The target is an anti-sigma factor antagonist from Micromonosporaceae: MQVSVIGNPDDTVVVTVRGDLDDGSDTVLGTTLEQVLDRPAPRVVVDVSGIGFCDSTGLRSFVAGHERARDAGGWLRLAAPGDQLSGLLRVAGLDEVLDVRPSVADALATGTDL

The starting antibody Fv, with its heavy chain (HC) and light chain (LC) each numbered sequentially: VH: QVQLQESGPGLVKPSETLSLTCTVSGFSIRDDRWHWVRQAPGKGLEWLGVIYGSGNTKYNTPFTSRLTISVDTSKNQFSLKLSSVTAADTAVYYCARSFLLVLDHWGQGTLVTVSS VL: EIVLTQSPDFQSVTPKEKVTITCRASQSVMFSLHWYQQKPDQSPKLLIKHADELHSGIPSRFSGSGSGTDFTLTINSLEAEDAATYYCQQSLGNLMTFGQGTKLEIK

All structures and binding outcomes here are computed predictions, and none has been measured.

Trial 1. HC Leu100 lies against the target's helical residues His66 and Glu67. What does HC L100H do?

Result: It is predicted to diminish binding sharply, and no reliable pose emerges. A polar ring may be a poor replacement for leucine's hydrophobic surface.

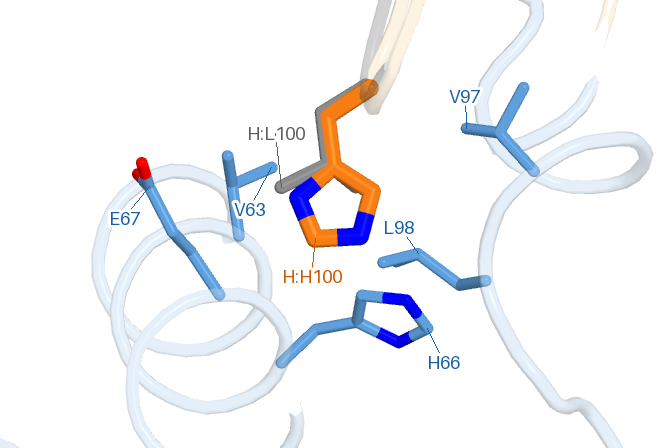
HC L100H overlaid on the parent pose, with the old side chain gray, the new one orange and target residues, including His66 and Glu67, blue. Dashes in these pictures mark polar contacts in a single prediction; the description keeps to bonds found in a majority of the models.

Trial 2. LC Gly93 only grazes target Val91, Ala92 and Gly93. How does LC G93R fare?

Result: The substitution is predicted to diminish binding, leaving the pose uncertain. A long, charged side chain probably suits this small nonpolar patch poorly.

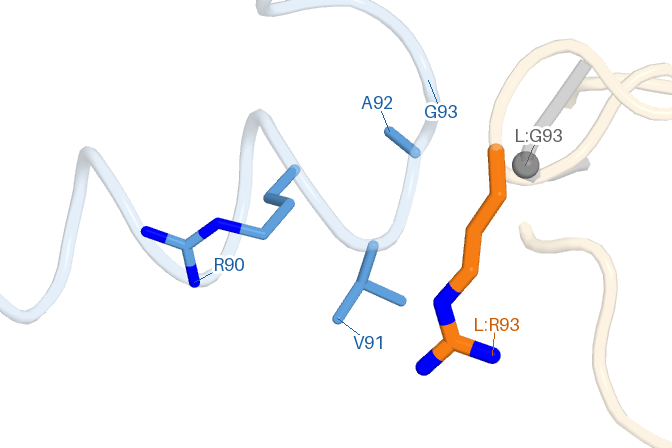
LC G93R beside target Arg90, Val91, Ala92 and Gly93.

Trial 3. HC Asp32 forms a salt bridge with target Arg70. What follows from HC D32W?

Result: Predicted binding is greatly diminished, with no dependable structure to inspect. Either the lost charge or the added bulk could be responsible.

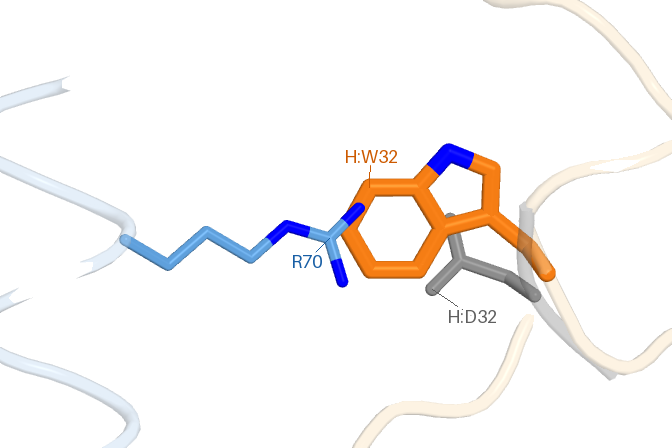
HC D32W overlaid on the parent pose near target Arg70.

Trial 4. HC Leu101, in CDR-H3, rests on the target's loop residues Gly93 and Val97. What happens with HC L101P?

Result: Proline is predicted to diminish binding severely, and the complex cannot be placed with confidence. Its ring may distort the CDR while also shortening the hydrophobic reach.

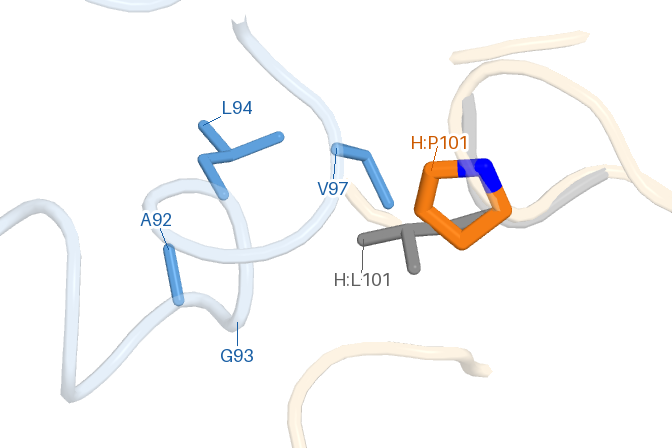
HC L101P overlaid on the parent pose near target Gly93, Leu94 and Val97.

Trial 5. LC Ser91 makes only marginal contact with target Ala92. What should we expect of LC S91I?

Result: Modelled binding is much diminished and the pose is unsettled. So faint a contact explains little, though a branched side chain might crowd the antibody's own loops.

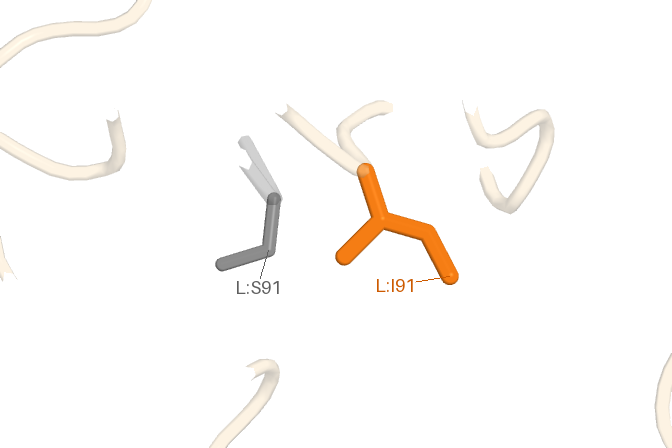
LC S91I, with no target residue near enough to be drawn.

Trial 6. HC Phe99 spans target His66, Glu67 and Arg70. What comes of HC F99R?

Result: Arginine is predicted to diminish binding greatly and yields no trustworthy pose. Although it could in principle pair with target Glu67, it gives up the aromatic face and may repel target Arg70.

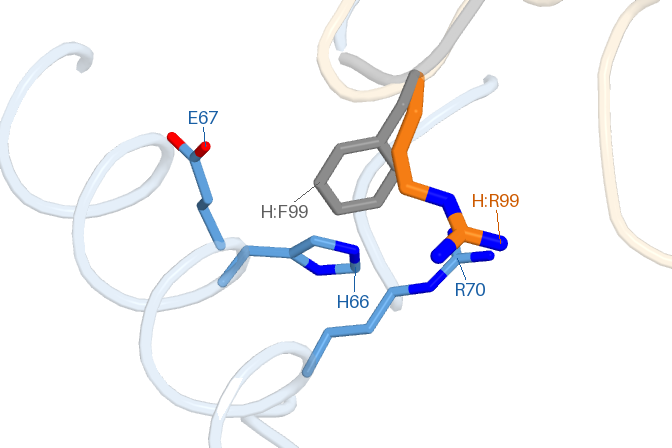
HC F99R overlaid on the parent pose against target His66, Glu67 and Arg70.

Trial 7. Return to HC Leu101, which covers target Gly93 and Val97. How about HC L101D?

Result: Predicted binding is sharply diminished, without a clear pose. Burying a carboxylate is costly, and together with proline this suggests a need for leucine's hydrophobic bulk.

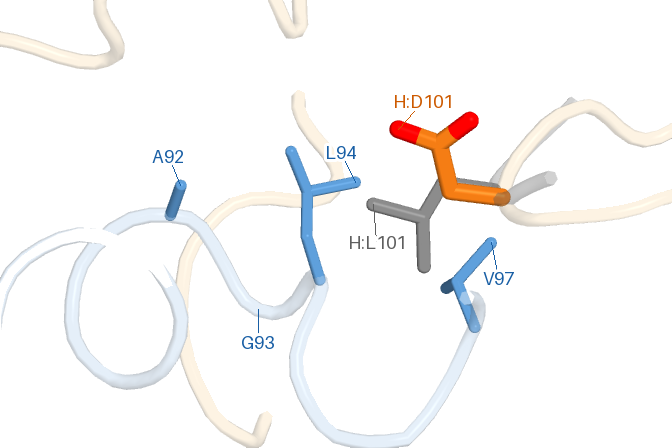
HC L101D near target Ala92, Gly93, Leu94 and Val97.

Trial 8. HC Leu100 contacts target His66 and Glu67. What if HC L100A shortens it?

Result: This is predicted to diminish binding, though less than histidine does. Alanine keeps the contact with target Glu67 but loses His66, and a new hydrogen bond from LC His50 to target Glu67 apparently does not compensate. Both size and nonpolar character seem to matter.

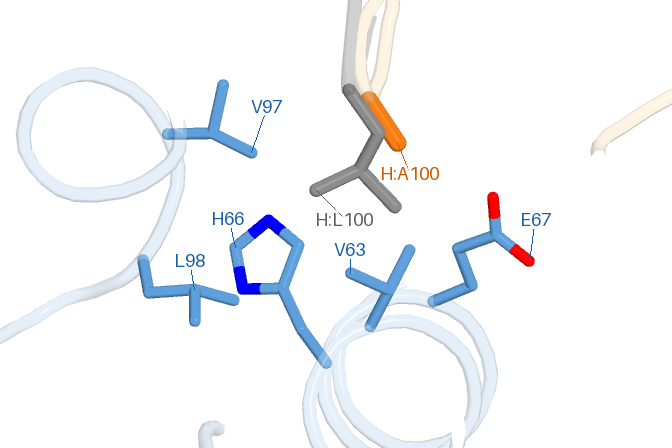
HC L100A among target Val63, His66, Glu67 and Val97.

Trial 9. HC Arg33 hydrogen-bonds to the backbone of target Glu96 and leans on both that residue and Val97. Where does HC R33H lead?

Result: It is predicted to boost binding greatly and enters the parent sequence. Histidine retains only the packing against target Glu96, but HC Leu101 now reaches target Leu94, and LC Gly93 forms a backbone-to-backbone hydrogen bond with target Val91. The compact ring may let neighboring loops settle closer.

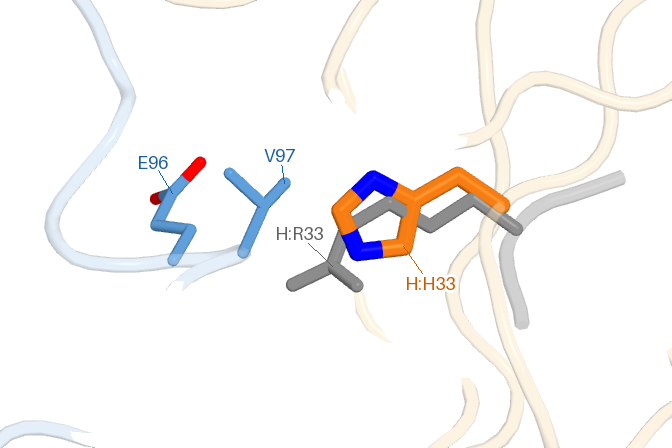
HC R33H beside target Glu96 and Val97.

Trial 10. LC Phe31 sits on a helical patch of target Ser56, Leu59, Arg60 and Val63. What is the effect of LC F31L?

Result: Leucine is predicted to diminish binding steeply, and the pose becomes unreliable. Hydrophobicity alone seems insufficient, perhaps because this patch needs a broad, flat ring.

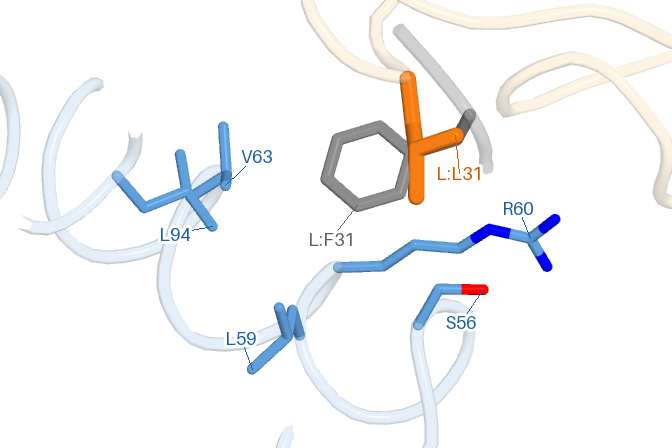
LC F31L against target Ser56, Leu59, Arg60 and Val63.

Trial 11. LC Asn94 brushes target Ala92, Gly93 and Glu96. What does LC N94M bring?

Result: Methionine is predicted to boost binding and is carried forward. It only skims target Ala92, Gly93 and Val97. LC Glu53 gains a salt bridge with target Arg60, while target Glu96 loses its packing with HC His33, hydrogen bond with HC Tyr52 and salt bridge with HC Lys58. These mixed changes do not readily explain the gain.

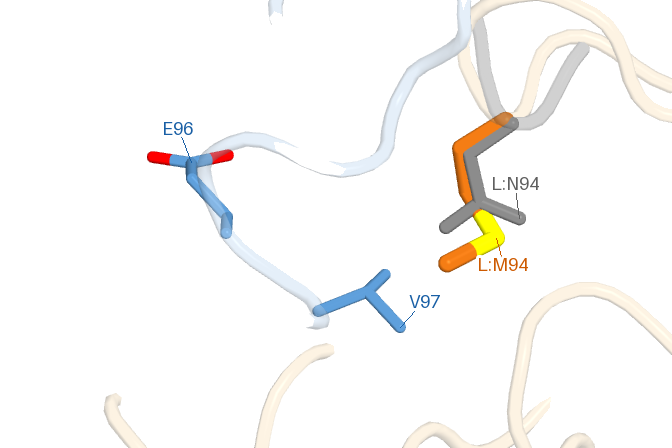
LC N94M near target Glu96 and Val97.

Trial 12. HC Tyr52 still lies against target Glu96. How does HC Y52I compare?

Result: Predicted binding is diminished, so tyrosine stays. Isoleucine scarcely reaches target Glu96, and HC Leu101 loses target Gly93. New packing of HC Leu100 on target Val97, and of LC Met94 on target Gly93 and Glu96, seems not to make up for the ring's reach.

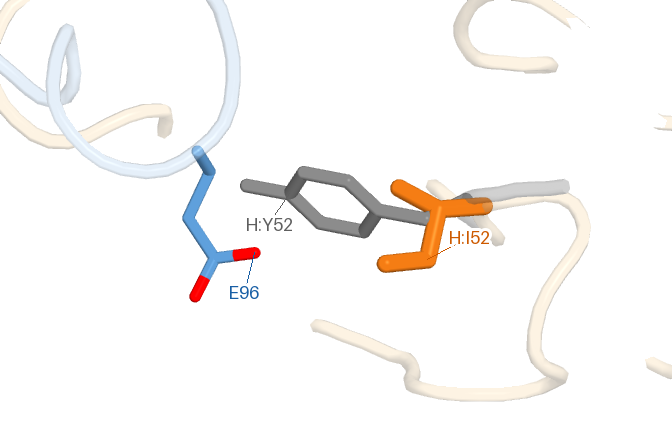
HC Y52I beside target Glu96.

Trial 13. LC Leu92 now presses against target Val91. What happens with LC L92T?

Result: The substitution is predicted to diminish binding greatly. Threonine makes only glancing contact with target Val91 and Ala92, and is probably too short and polar to cover them.

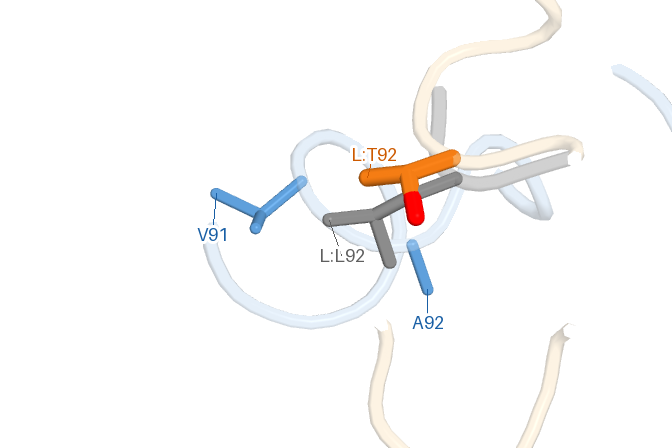
LC L92T beside target Val91 and Ala92.

Trial 14. In the current parent sequence, HC His33 hydrogen-bonds to the backbone of target Glu96 and touches Val97. What does HC H33W change?

Result: Tryptophan is predicted to diminish binding. It packs against both residues without the hydrogen bond, while HC Tyr52 loses target Glu96 and HC Leu101 loses target Gly93. HC Lys58 regains its salt bridge and LC Met30 meets target Val91, yet, as with arginine, a larger residue here seems to hinder its neighbors.

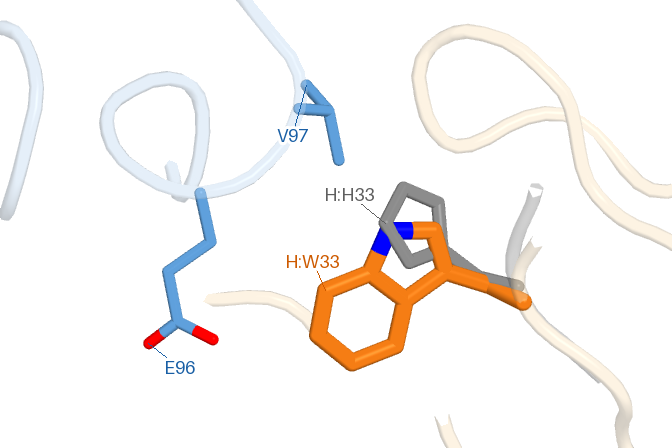
HC H33W beside target Glu96 and Val97.

Trial 15. LC Ser32 has no consistent contact with the target. What might LC S32L do?

Result: It is predicted to boost binding and joins the parent sequence. Leucine reaches target Ala92, while LC Met30 lets go of target Leu88 and Ala92. The new side chain may be better placed to cover this nonpolar spot.

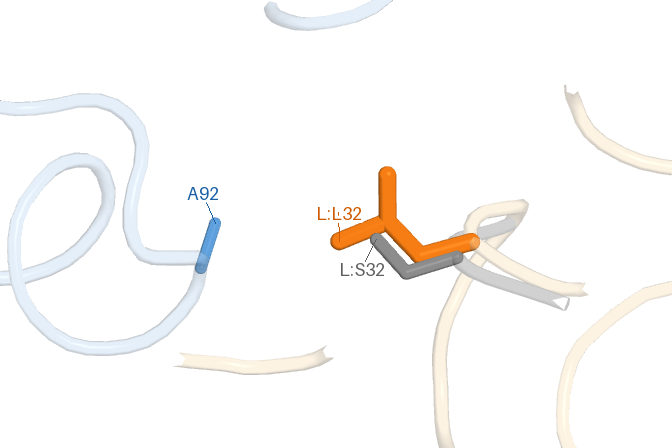
LC S32L beside target Ala92.

Trial 16. LC Phe31 still covers target Ser56, Leu59, Arg60 and Val63. How does LC F31W fare?

Result: Predicted binding is about unchanged, and phenylalanine stays. Tryptophan keeps these contacts and hydrogen-bonds to the backbone of target Ser56, while LC Met30 regains target Ala92. Either aromatic side chain appears sufficient.

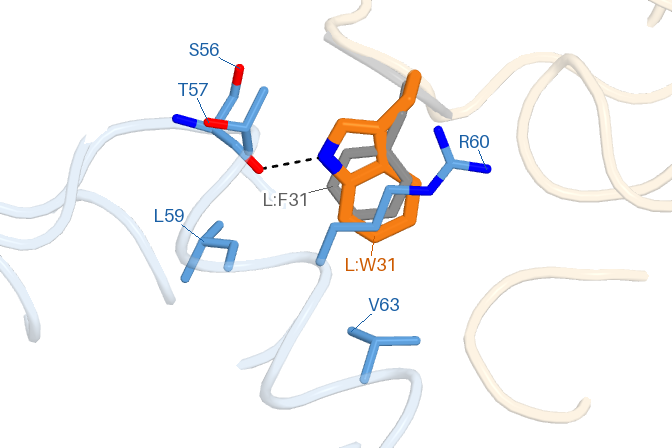
LC F31W against target Ser56, Leu59, Arg60 and Val63.

Trial 17. HC Asp32 remains in its salt bridge with target Arg70. What follows from HC D32Y?

Result: Modelled binding holds roughly level, and aspartate is retained. Tyrosine hydrogen-bonds to target Arg70 and packs against it, while that arginine loses both its contact with HC Phe27 and its unfavorable closeness to HC Arg97. The charge thus seems replaceable, so tryptophan's earlier trouble may lie in its shape or lack of a hydroxyl.

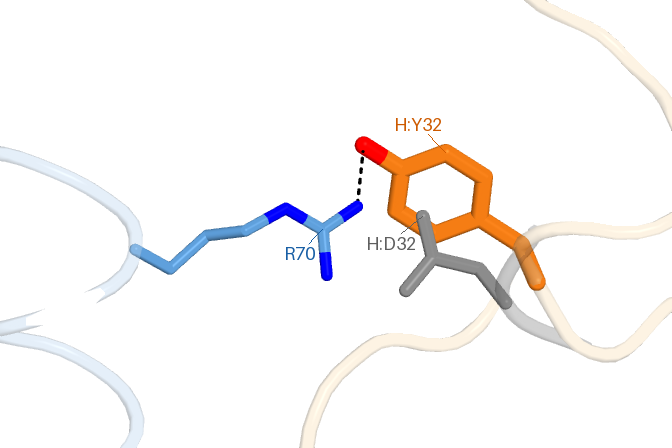
HC D32Y beside target Arg70.

Trial 18. The patch beneath LC Phe31 holds target Arg60 alongside Ser56, Leu59 and Val63. What comes of LC F31E?

Result: Glutamate is predicted to diminish binding sharply. It hardly meets target Ser56 and Arg60, and LC Glu53 loses its salt bridge to that arginine. Taken with leucine and tryptophan, this suggests that aromatic coverage matters more here than complementary charge.

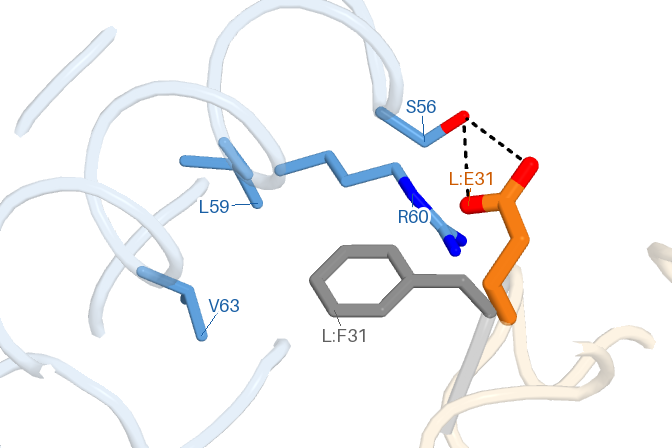
LC F31E near target Ser56, Leu59, Arg60 and Val63.

The best design in the series carries HC R33H and LC S32L/N94M, which together are predicted to boost binding greatly over the start: VH: QVQLQESGPGLVKPSETLSLTCTVSGFSIRDDHWHWVRQAPGKGLEWLGVIYGSGNTKYNTPFTSRLTISVDTSKNQFSLKLSSVTAADTAVYYCARSFLLVLDHWGQGTLVTVSS VL: EIVLTQSPDFQSVTPKEKVTITCRASQSVMFLLHWYQQKPDQSPKLLIKHADELHSGIPSRFSGSGSGTDFTLTINSLEAEDAATYYCQQSLGMLMTFGQGTKLEIK

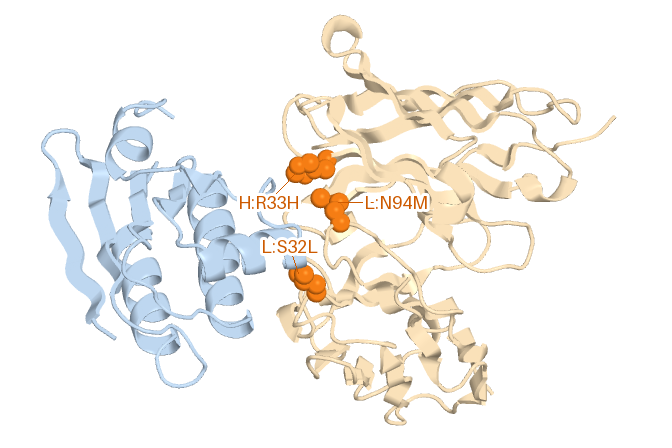
The whole final complex, with the target pale blue, the binder pale orange and the side chains that differ from the start as orange spheres.

What, then, does this target want from a binder? The predictions favor aromatic rings on its helical surface, with LC 31 over target Ser56, Leu59, Arg60 and Val63, and HC 99 over target His66, Glu67 and Arg70. They favor leucine at HC 100 beside the latter ring, at HC 101 against target Gly93, Leu94 and Val97, and at LC 32 and LC 92 near target Val91 and Ala92. Around target Glu96 and Val97 they prefer a compact histidine at HC 33, tyrosine at HC 52 and methionine at LC 94.

In the models, target Arg70 accepts either aspartate or tyrosine at HC 32. Salt bridges also link LC Asp52 and Glu53 to target Arg60, and LC Lys49 to target Glu67, although no trial substitutes those residues. The predictions argue against bulky replacements for LC Ser91 and Gly93, tryptophan at HC 32, large residues at HC 33, proline at HC 101, and shorter, polar or charged side chains at the main hydrophobic contacts.